Engineer: What is the target?

Analyst: A DUF2262 domain-containing protein from Chitinophaga lutea.

Engineer: The target sequence is: MQIINKQMDGQVLKGEVLLPGRAQVIQVAFEPDEEIQAPDDEFYAYLISRAAAFVASLSPEAEMAVKEQVSAEITDAAYSQDDEAPIGDAYAQLRDDLQLQQISFFPDDMVWTYSAGTIFAGNIISVQIGYDLEIIEVMVLD

The starting binder, a nanobody numbered sequentially, is: DVQLQASGGGSVQAGGSLRLSCVASQNISNFLALGWYRQVPGSQRERVALIVAGNADYAGSVEGRFTISRDNAKNSIYLQMNNLKPEDSAVYYCRAANLVVYWGQGTQVTVSS

Predicted starting complex, target first:
Amino acid sequence: MQIINKQMDGQVLKGEVLLPGRAQVIQVAFEPDEEIQAPDDEFYAYLISRAAAFVASLSPEAEMAVKEQVSAEITDAAYSQDDEAPIGDAYAQLRDDLQLQQISFFPDDMVWTYSAGTIFAGNIISVQIGYDLEIIEVMVLD
Amino acid sequence: DVQLQASGGGSVQAGGSLRLSCVASQNISNFLALGWYRQVPGSQRERVALIVAGNADYAGSVEGRFTISRDNAKNSIYLQMNNLKPEDSAVYYCRAANLVVYWGQGTQVTVSS
Repeated sequence: MQIINKQMDGQVLKGEVLLPGRAQVIQVAFEPDEEIQAPDDEFYAYLISRAAAFVASLSPEAEMAVKEQVSAEITDAAYSQDDEAPIGDAYAQLRDDLQLQQISFFPDDMVWTYSAGTIFAGNIISVQIGYDLEIIEVMVLD
Repeated sequence: DVQLQASGGGSVQAGGSLRLSCVASQNISNFLALGWYRQVPGSQRERVALIVAGNADYAGSVEGRFTISRDNAKNSIYLQMNNLKPEDSAVYYCRAANLVVYWGQGTQVTVSS
């Protein structure tokens, strides 16, 4: 995995990577969790190594599965406390509008940041997700 | 925290019209789903009209008579109710939802024979 345009912003190491099967780079960040007060070069080297192993195993099919689950969680929640059938094809509409912008790598998990420019213009969708691709939390942020 | 303030209810004779309004404390473009629901005492709350991802749908009993609309600049959702019937008498609640569901406090609609 080749990280380009590396730069430090505070304690966050930022860069860009090309995921398997993509034509364009995404943003990446390497961040300490709150238990690490003075991260050193070995911390970032470890985190980059873990991220490289993850990216090497990430397939386009696995990326799509995450988009499907994120869309399902948001759409299901929007129909909560409503006993009637969903209208239209909101699940597919949201899924297709999601575009992965950034992955932030932490020691134990990741945050994936999506935009949904047609449906949630001006919002970001933040997904806390394990290295095993289990979604921990989805948030819609301004 | 999102607050929804519903208004515009009242008493009207059958065949009359009312327009309900719901003002949100946040930008309504933040929500996947925006709608109006109604409830009569002792019954379950039912969907009247819903906008999801820009598409509107209506309960069969109100189609052709009711129109849902939104005004993003005013953070407002509306329900225009025409040709009202006694069966439309209920408390009407506005609803806004993304990952969290928010309900307005309700506004009473009473339609007399």

Where is the site?

Analyst: It spans the target's helix around I74 and A78, the following loop through I87, another loop around F120, and the strand around V140. Every structure and binding effect here is computed, not measured.

Engineer: Swaps are in the binder, and their contacts are target residues. In CDR1, N30 grazes F120, N123 and D142, and A33 grazes A78. Should I expect N30S with A33T to change binding?

Analyst: Yes, for the better, the prediction says. S30 stays peripheral, while T33 packs against Y79, which may explain the gain, though neither swap is isolated. This becomes the template, the best design so far.

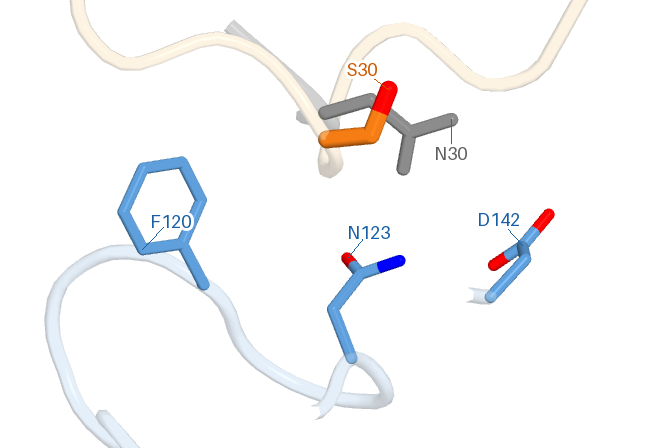
N30S near F120, N123 and D142, with the old side chain gray, the new orange and target residues blue. Here and below, any dashes link polar atoms that lie close in one sampled model; the text goes by what most predictions agree on, which may be fewer bonds.

Engineer: T33 touches Y79, and CDR3's V101 touches S80 and Q81. Would T33M with V101L be a gain or a loss?

Analyst: A large predicted loss, with no reliable pose. Either longer side chain might crowd the interface.

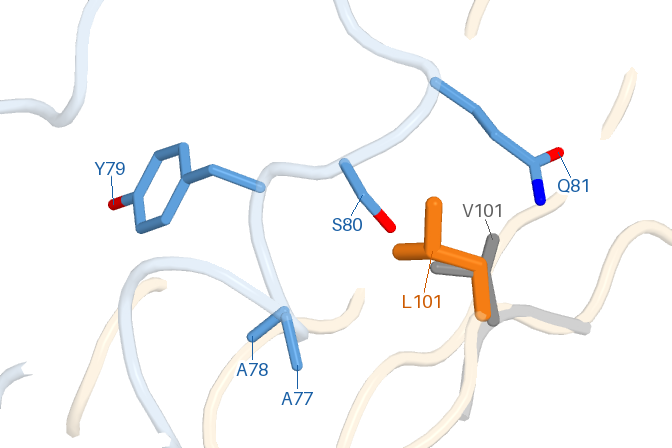
V101L overlaid on the template's pose, near S80 and Q81.

Engineer: L32 rests against I74, T75, A78 and F120. I'm planning L32M. What happens?

Analyst: Predicted binding increases. M32 keeps those contacts and adds L94 and I119, so flexible methionine probably reaches further into this hydrophobic pocket. It joins the template.

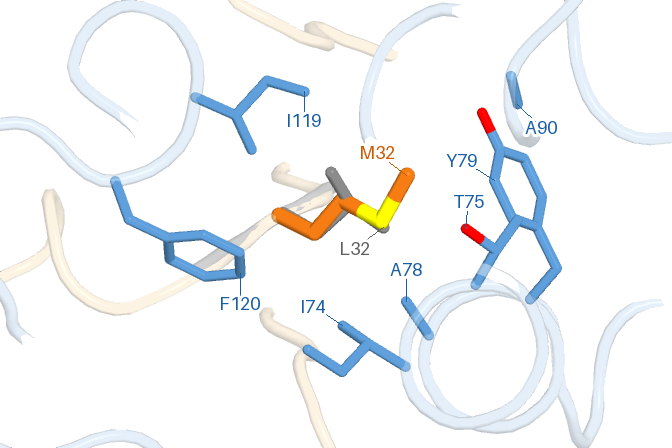
L32M among I74, A78, I119 and F120.

Engineer: CDR3's N98 touches F120 and makes a backbone-to-backbone hydrogen bond with A78. Should N98F leave binding intact?

Analyst: No, it is predicted to be far worse, without a dependable pose. The ring may not fit where the backbones meet.

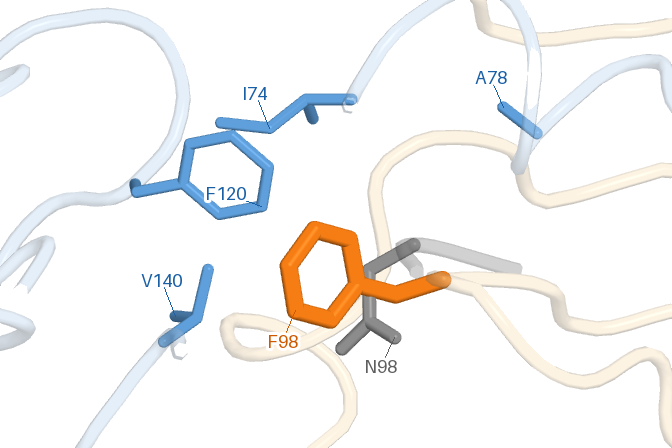
N98F near A78 and F120.

Engineer: M32 occupies the pocket between I74 and F120. Is M32D a gain or a loss?

Analyst: A heavy computed loss, and no convincing pose emerges. Burying a charge among hydrophobic residues is probably too costly.

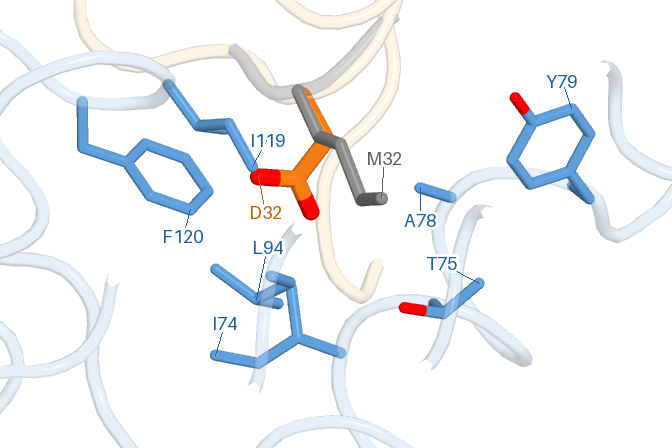
M32D overlaid on the template's pose, near I74 and F120.

Engineer: S29 hydrogen-bonds to A121's backbone, and CDR2's L50 contacts Y79 and I87. What happens with S29W and L50F?

Analyst: Modelled binding decreases. W29 loses that bond and only skims the surface, while F50 finds no new partners. The bulk seems to buy little, despite new polar contacts from the binder's S30 and R47.

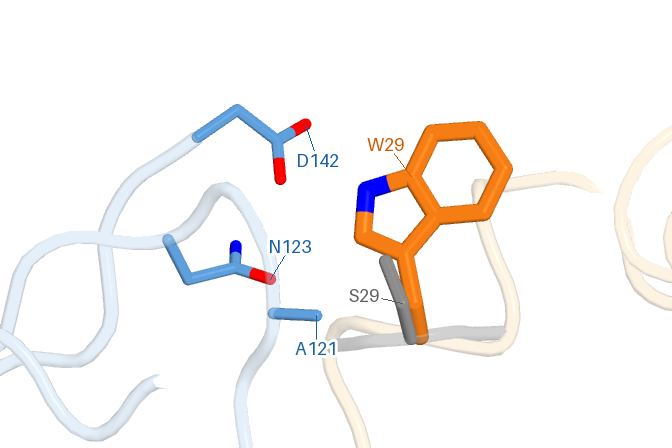
S29W near A121, N123 and D142.

Engineer: CDR2's N55 brushes Q93, and N98 still meets A78 and F120. Should N55K with N98G change binding?

Analyst: For the better, by prediction, and both enter the template. K55 has no lasting contact, and G98 keeps only the A78 backbone bond. The contacts don't explain the gain, though glycine might ease a tight turn.

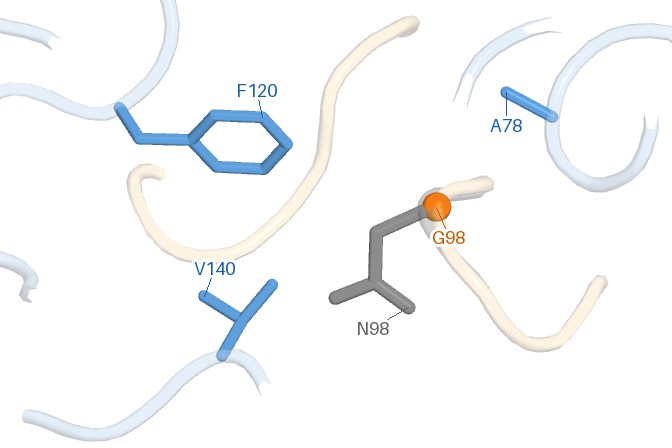
N98G near A78, F120 and V140.

Engineer: S30 lightly touches F120, N123, V140 and D142, and G98 bonds to A78. S30L with G98N: gain or loss?

Analyst: Neither, as computed, so the template stands. L30 packs against N123 and D142, and N98 regains F120. One swap may offset the other.

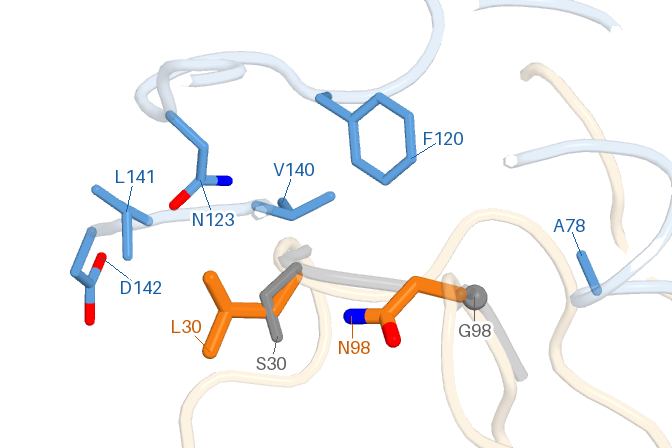
S30L and G98N near A78, F120, N123 and D142.

Engineer: With S30 still peripheral and M32 in its pocket, I'm planning S30N with M32L. What happens?

Analyst: Predicted binding drops. N30 hydrogen-bonds to N123 and D142, but L32 gives up T75, L94 and I119. The emptier pocket is the likelier cause, since methionine beat leucine in a single swap.

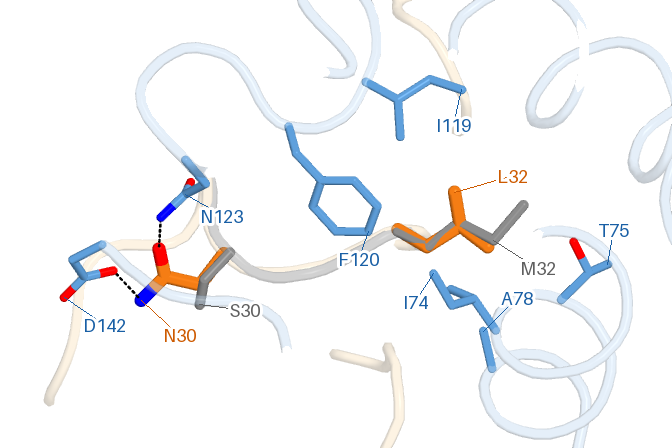
M32L and S30N near I74, F120, N123 and D142.

Engineer: CDR3's R95 hydrogen-bonds to the backbone of A78 and S80. Should R95S, together with M32L in the pocket, leave binding intact?

Analyst: No, the prediction is much worse, with no trustworthy pose. Other L32 designs hold a pose, so suspicion falls on serine, probably too short to replace arginine's bonds.

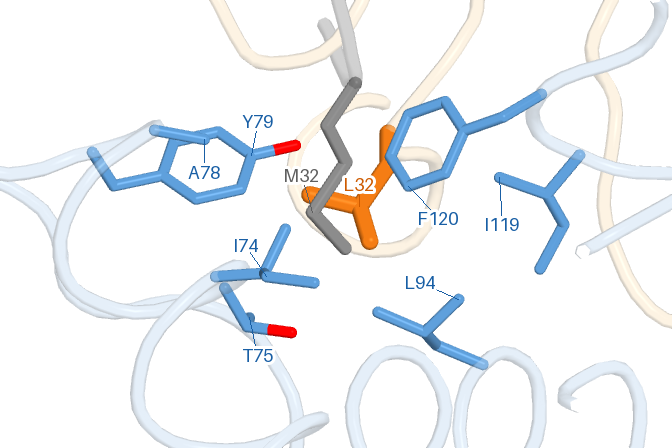
M32L near I74, L94, I119 and F120.

Engineer: CDR2's D57 contacts I87, and CDR3's L99 contacts I74, V138 and M139. Would D57E with L99F be a gain or a loss?

Analyst: A large modelled loss. E57 keeps I87, while F99 trades M139 for E73 and A77. The ring may fit poorly between helix and strand, but E57 could contribute.

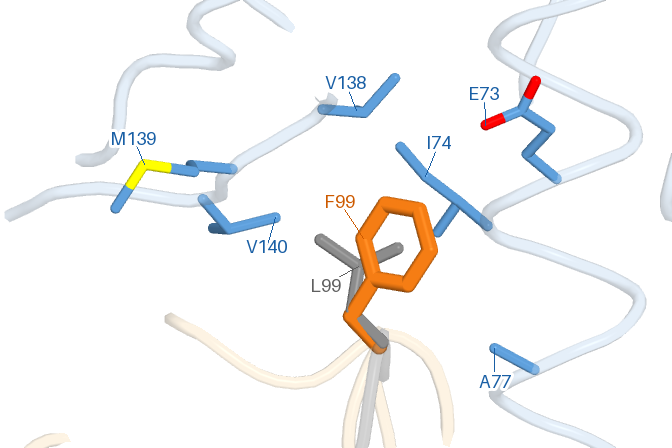
L99F near E73, I74, A77 and V138.

Engineer: CDR1's F31 grazes I119 and F120, and L99 bridges helix and strand. What happens with F31L and L99V?

Analyst: Predicted binding falls sharply. L31 only grazes F120, V99 hardly reaches I74, A77 and V138, and the binder's M32 loses I119. Valine looks too short, though F31L may also loosen CDR1.

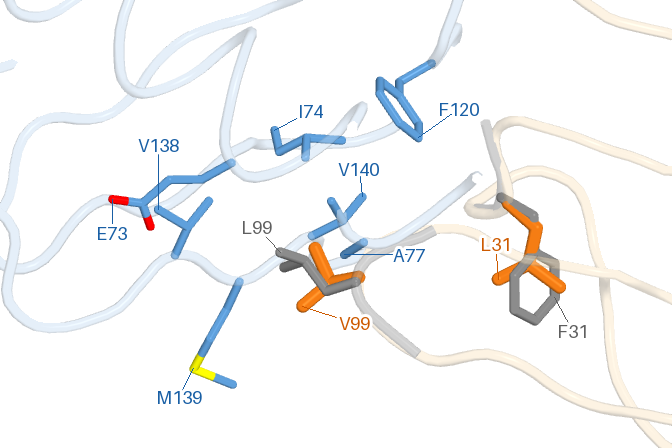
L99V and F31L near I74, F120 and V138.

Engineer: S30 sits loosely by N123, V140 and D142, and K55 has no steady partner. Should S30L with K55N change binding?

Analyst: For the better, in the model, and both carry forward. L30 packs against all three, N55 brushes I87, and the binder's A53 gains T118. Leucine's extra surface plausibly helps, but it is never tried alone.

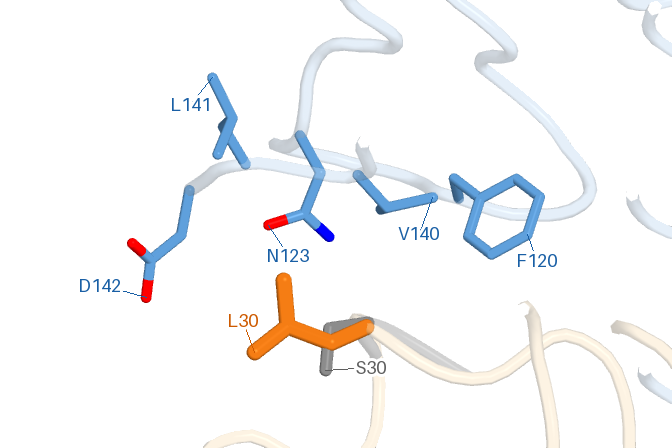
S30L near N123, V140 and D142.

Engineer: G98 holds its backbone bond to A78. Is G98L a gain or a loss?

Analyst: A steep predicted loss, leaving the pose uncertain. With glycine and asparagine tolerated, but not leucine or phenylalanine, this spot appears to reject hydrophobic bulk.

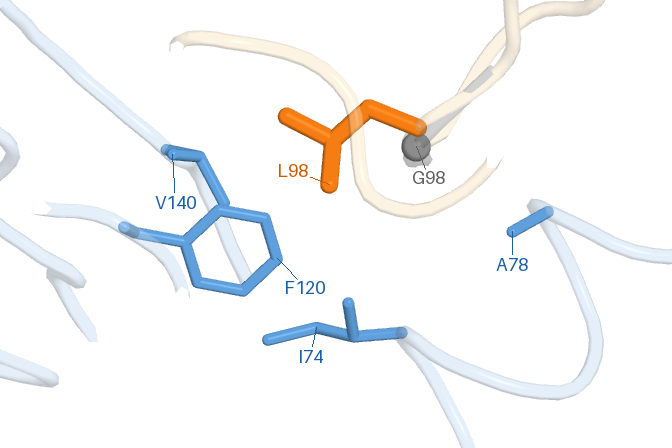
G98L near I74, A78 and F120.

Engineer: M32 now contacts T75, A78, L94, I119 and F120. I'm planning M32F. What happens?

Analyst: Computed binding decreases greatly. F32 adds I74 and A90, while the binder's A53 loses T118. More contacts need not mean a better fit: the rigid ring may wedge the surfaces apart.

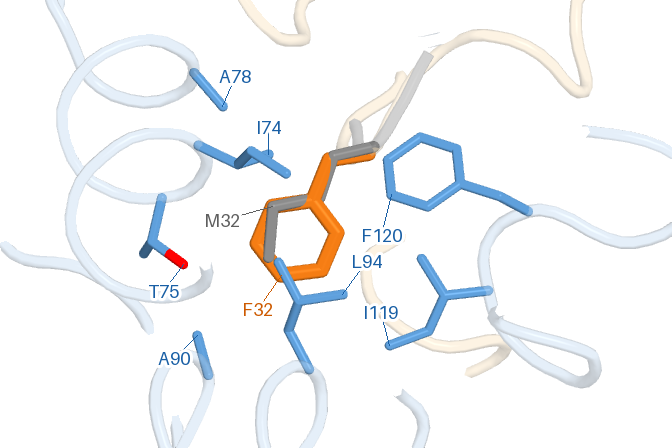
M32F among I74, A90, L94 and F120.

Engineer: S29 now hydrogen-bonds to N123, and M32 fills its pocket. Should S29Y with M32Y leave binding intact?

Analyst: No, it is predicted to worsen greatly, with no credible pose. Either ring could be responsible, as aromatics at both positions accompany earlier losses.

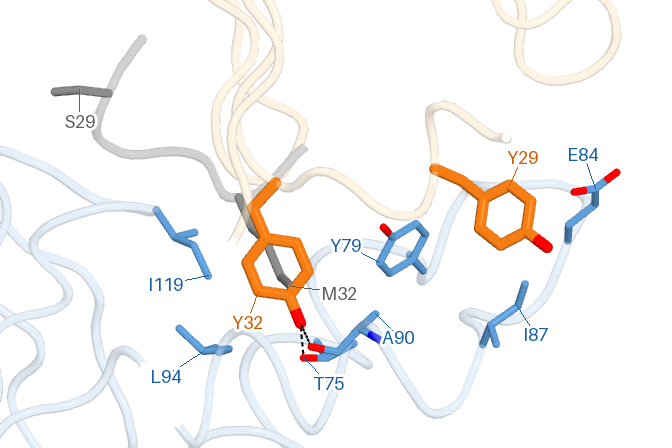
M32Y and S29Y, with target residues including Y79, L94 and I119.

Engineer: R95 bonds to the backbone of A78 and S80, and V101 touches Q81. R95M with V101I: gain or loss?

Analyst: A large predicted loss, with no settled pose. Methionine cannot donate arginine's hydrogen bonds, a likely cause, although the larger I101 may share the blame.

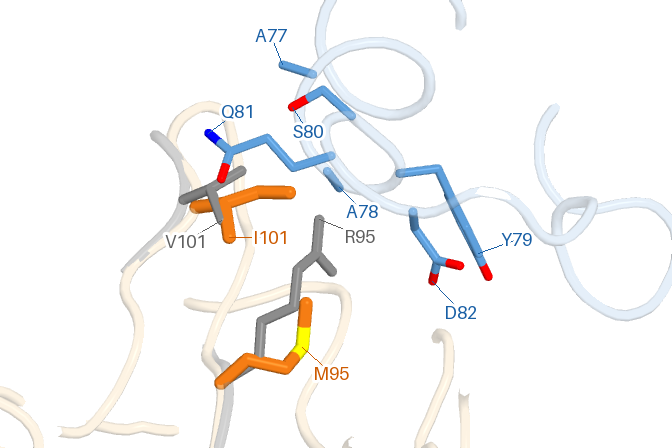
V101I and R95M overlaid on the template's pose, near A78, S80 and Q81.

Engineer: Which design comes out best?

Analyst: The template from round 13, carrying N30L, L32M, A33T and N98G. It is predicted to bind far better than the start, with a confidently modelled interface. Its sequence is: DVQLQASGGGSVQAGGSLRLSCVASQNISLFMTLGWYRQVPGSQRERVALIVAGNADYAGSVEGRFTISRDNAKNSIYLQMNNLKPEDSAVYYCRAAGLVVYWGQGTQVTVSS

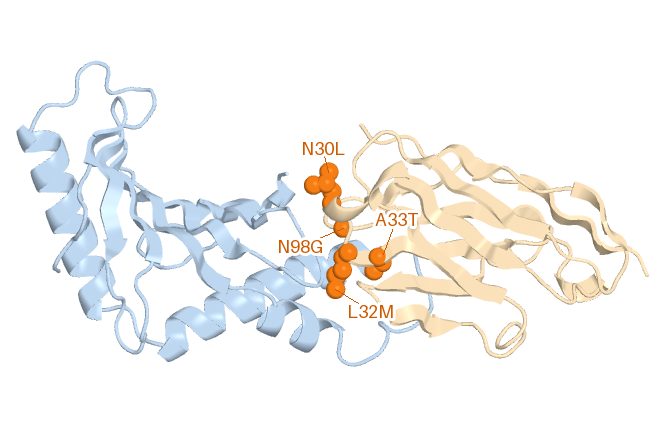
The final complex, target pale blue and binder pale orange, with side chains that differ from the start as orange spheres.

Engineer: So what does this target want from a binder?

Analyst: The predictions favor flexible, hydrophobic methionine at binder position 32, in the pocket by the target's A78, L94, I119 and F120. They favor little or no side chain at 98, where the backbone meets A78. Paired swaps suggest, less firmly, arginine at 95 for backbone hydrogen bonds, leucine at 99 between helix and strand, leucine at 30, threonine against Y79 at 33, and compact residues at 29 and 101.

The binder's framework residues Y37 and R47 hold the target's D82, and W103 bonds to Q81, though no round tests them. Above all, the predictions argue against charge or rings at 32 and hydrophobic bulk at 98.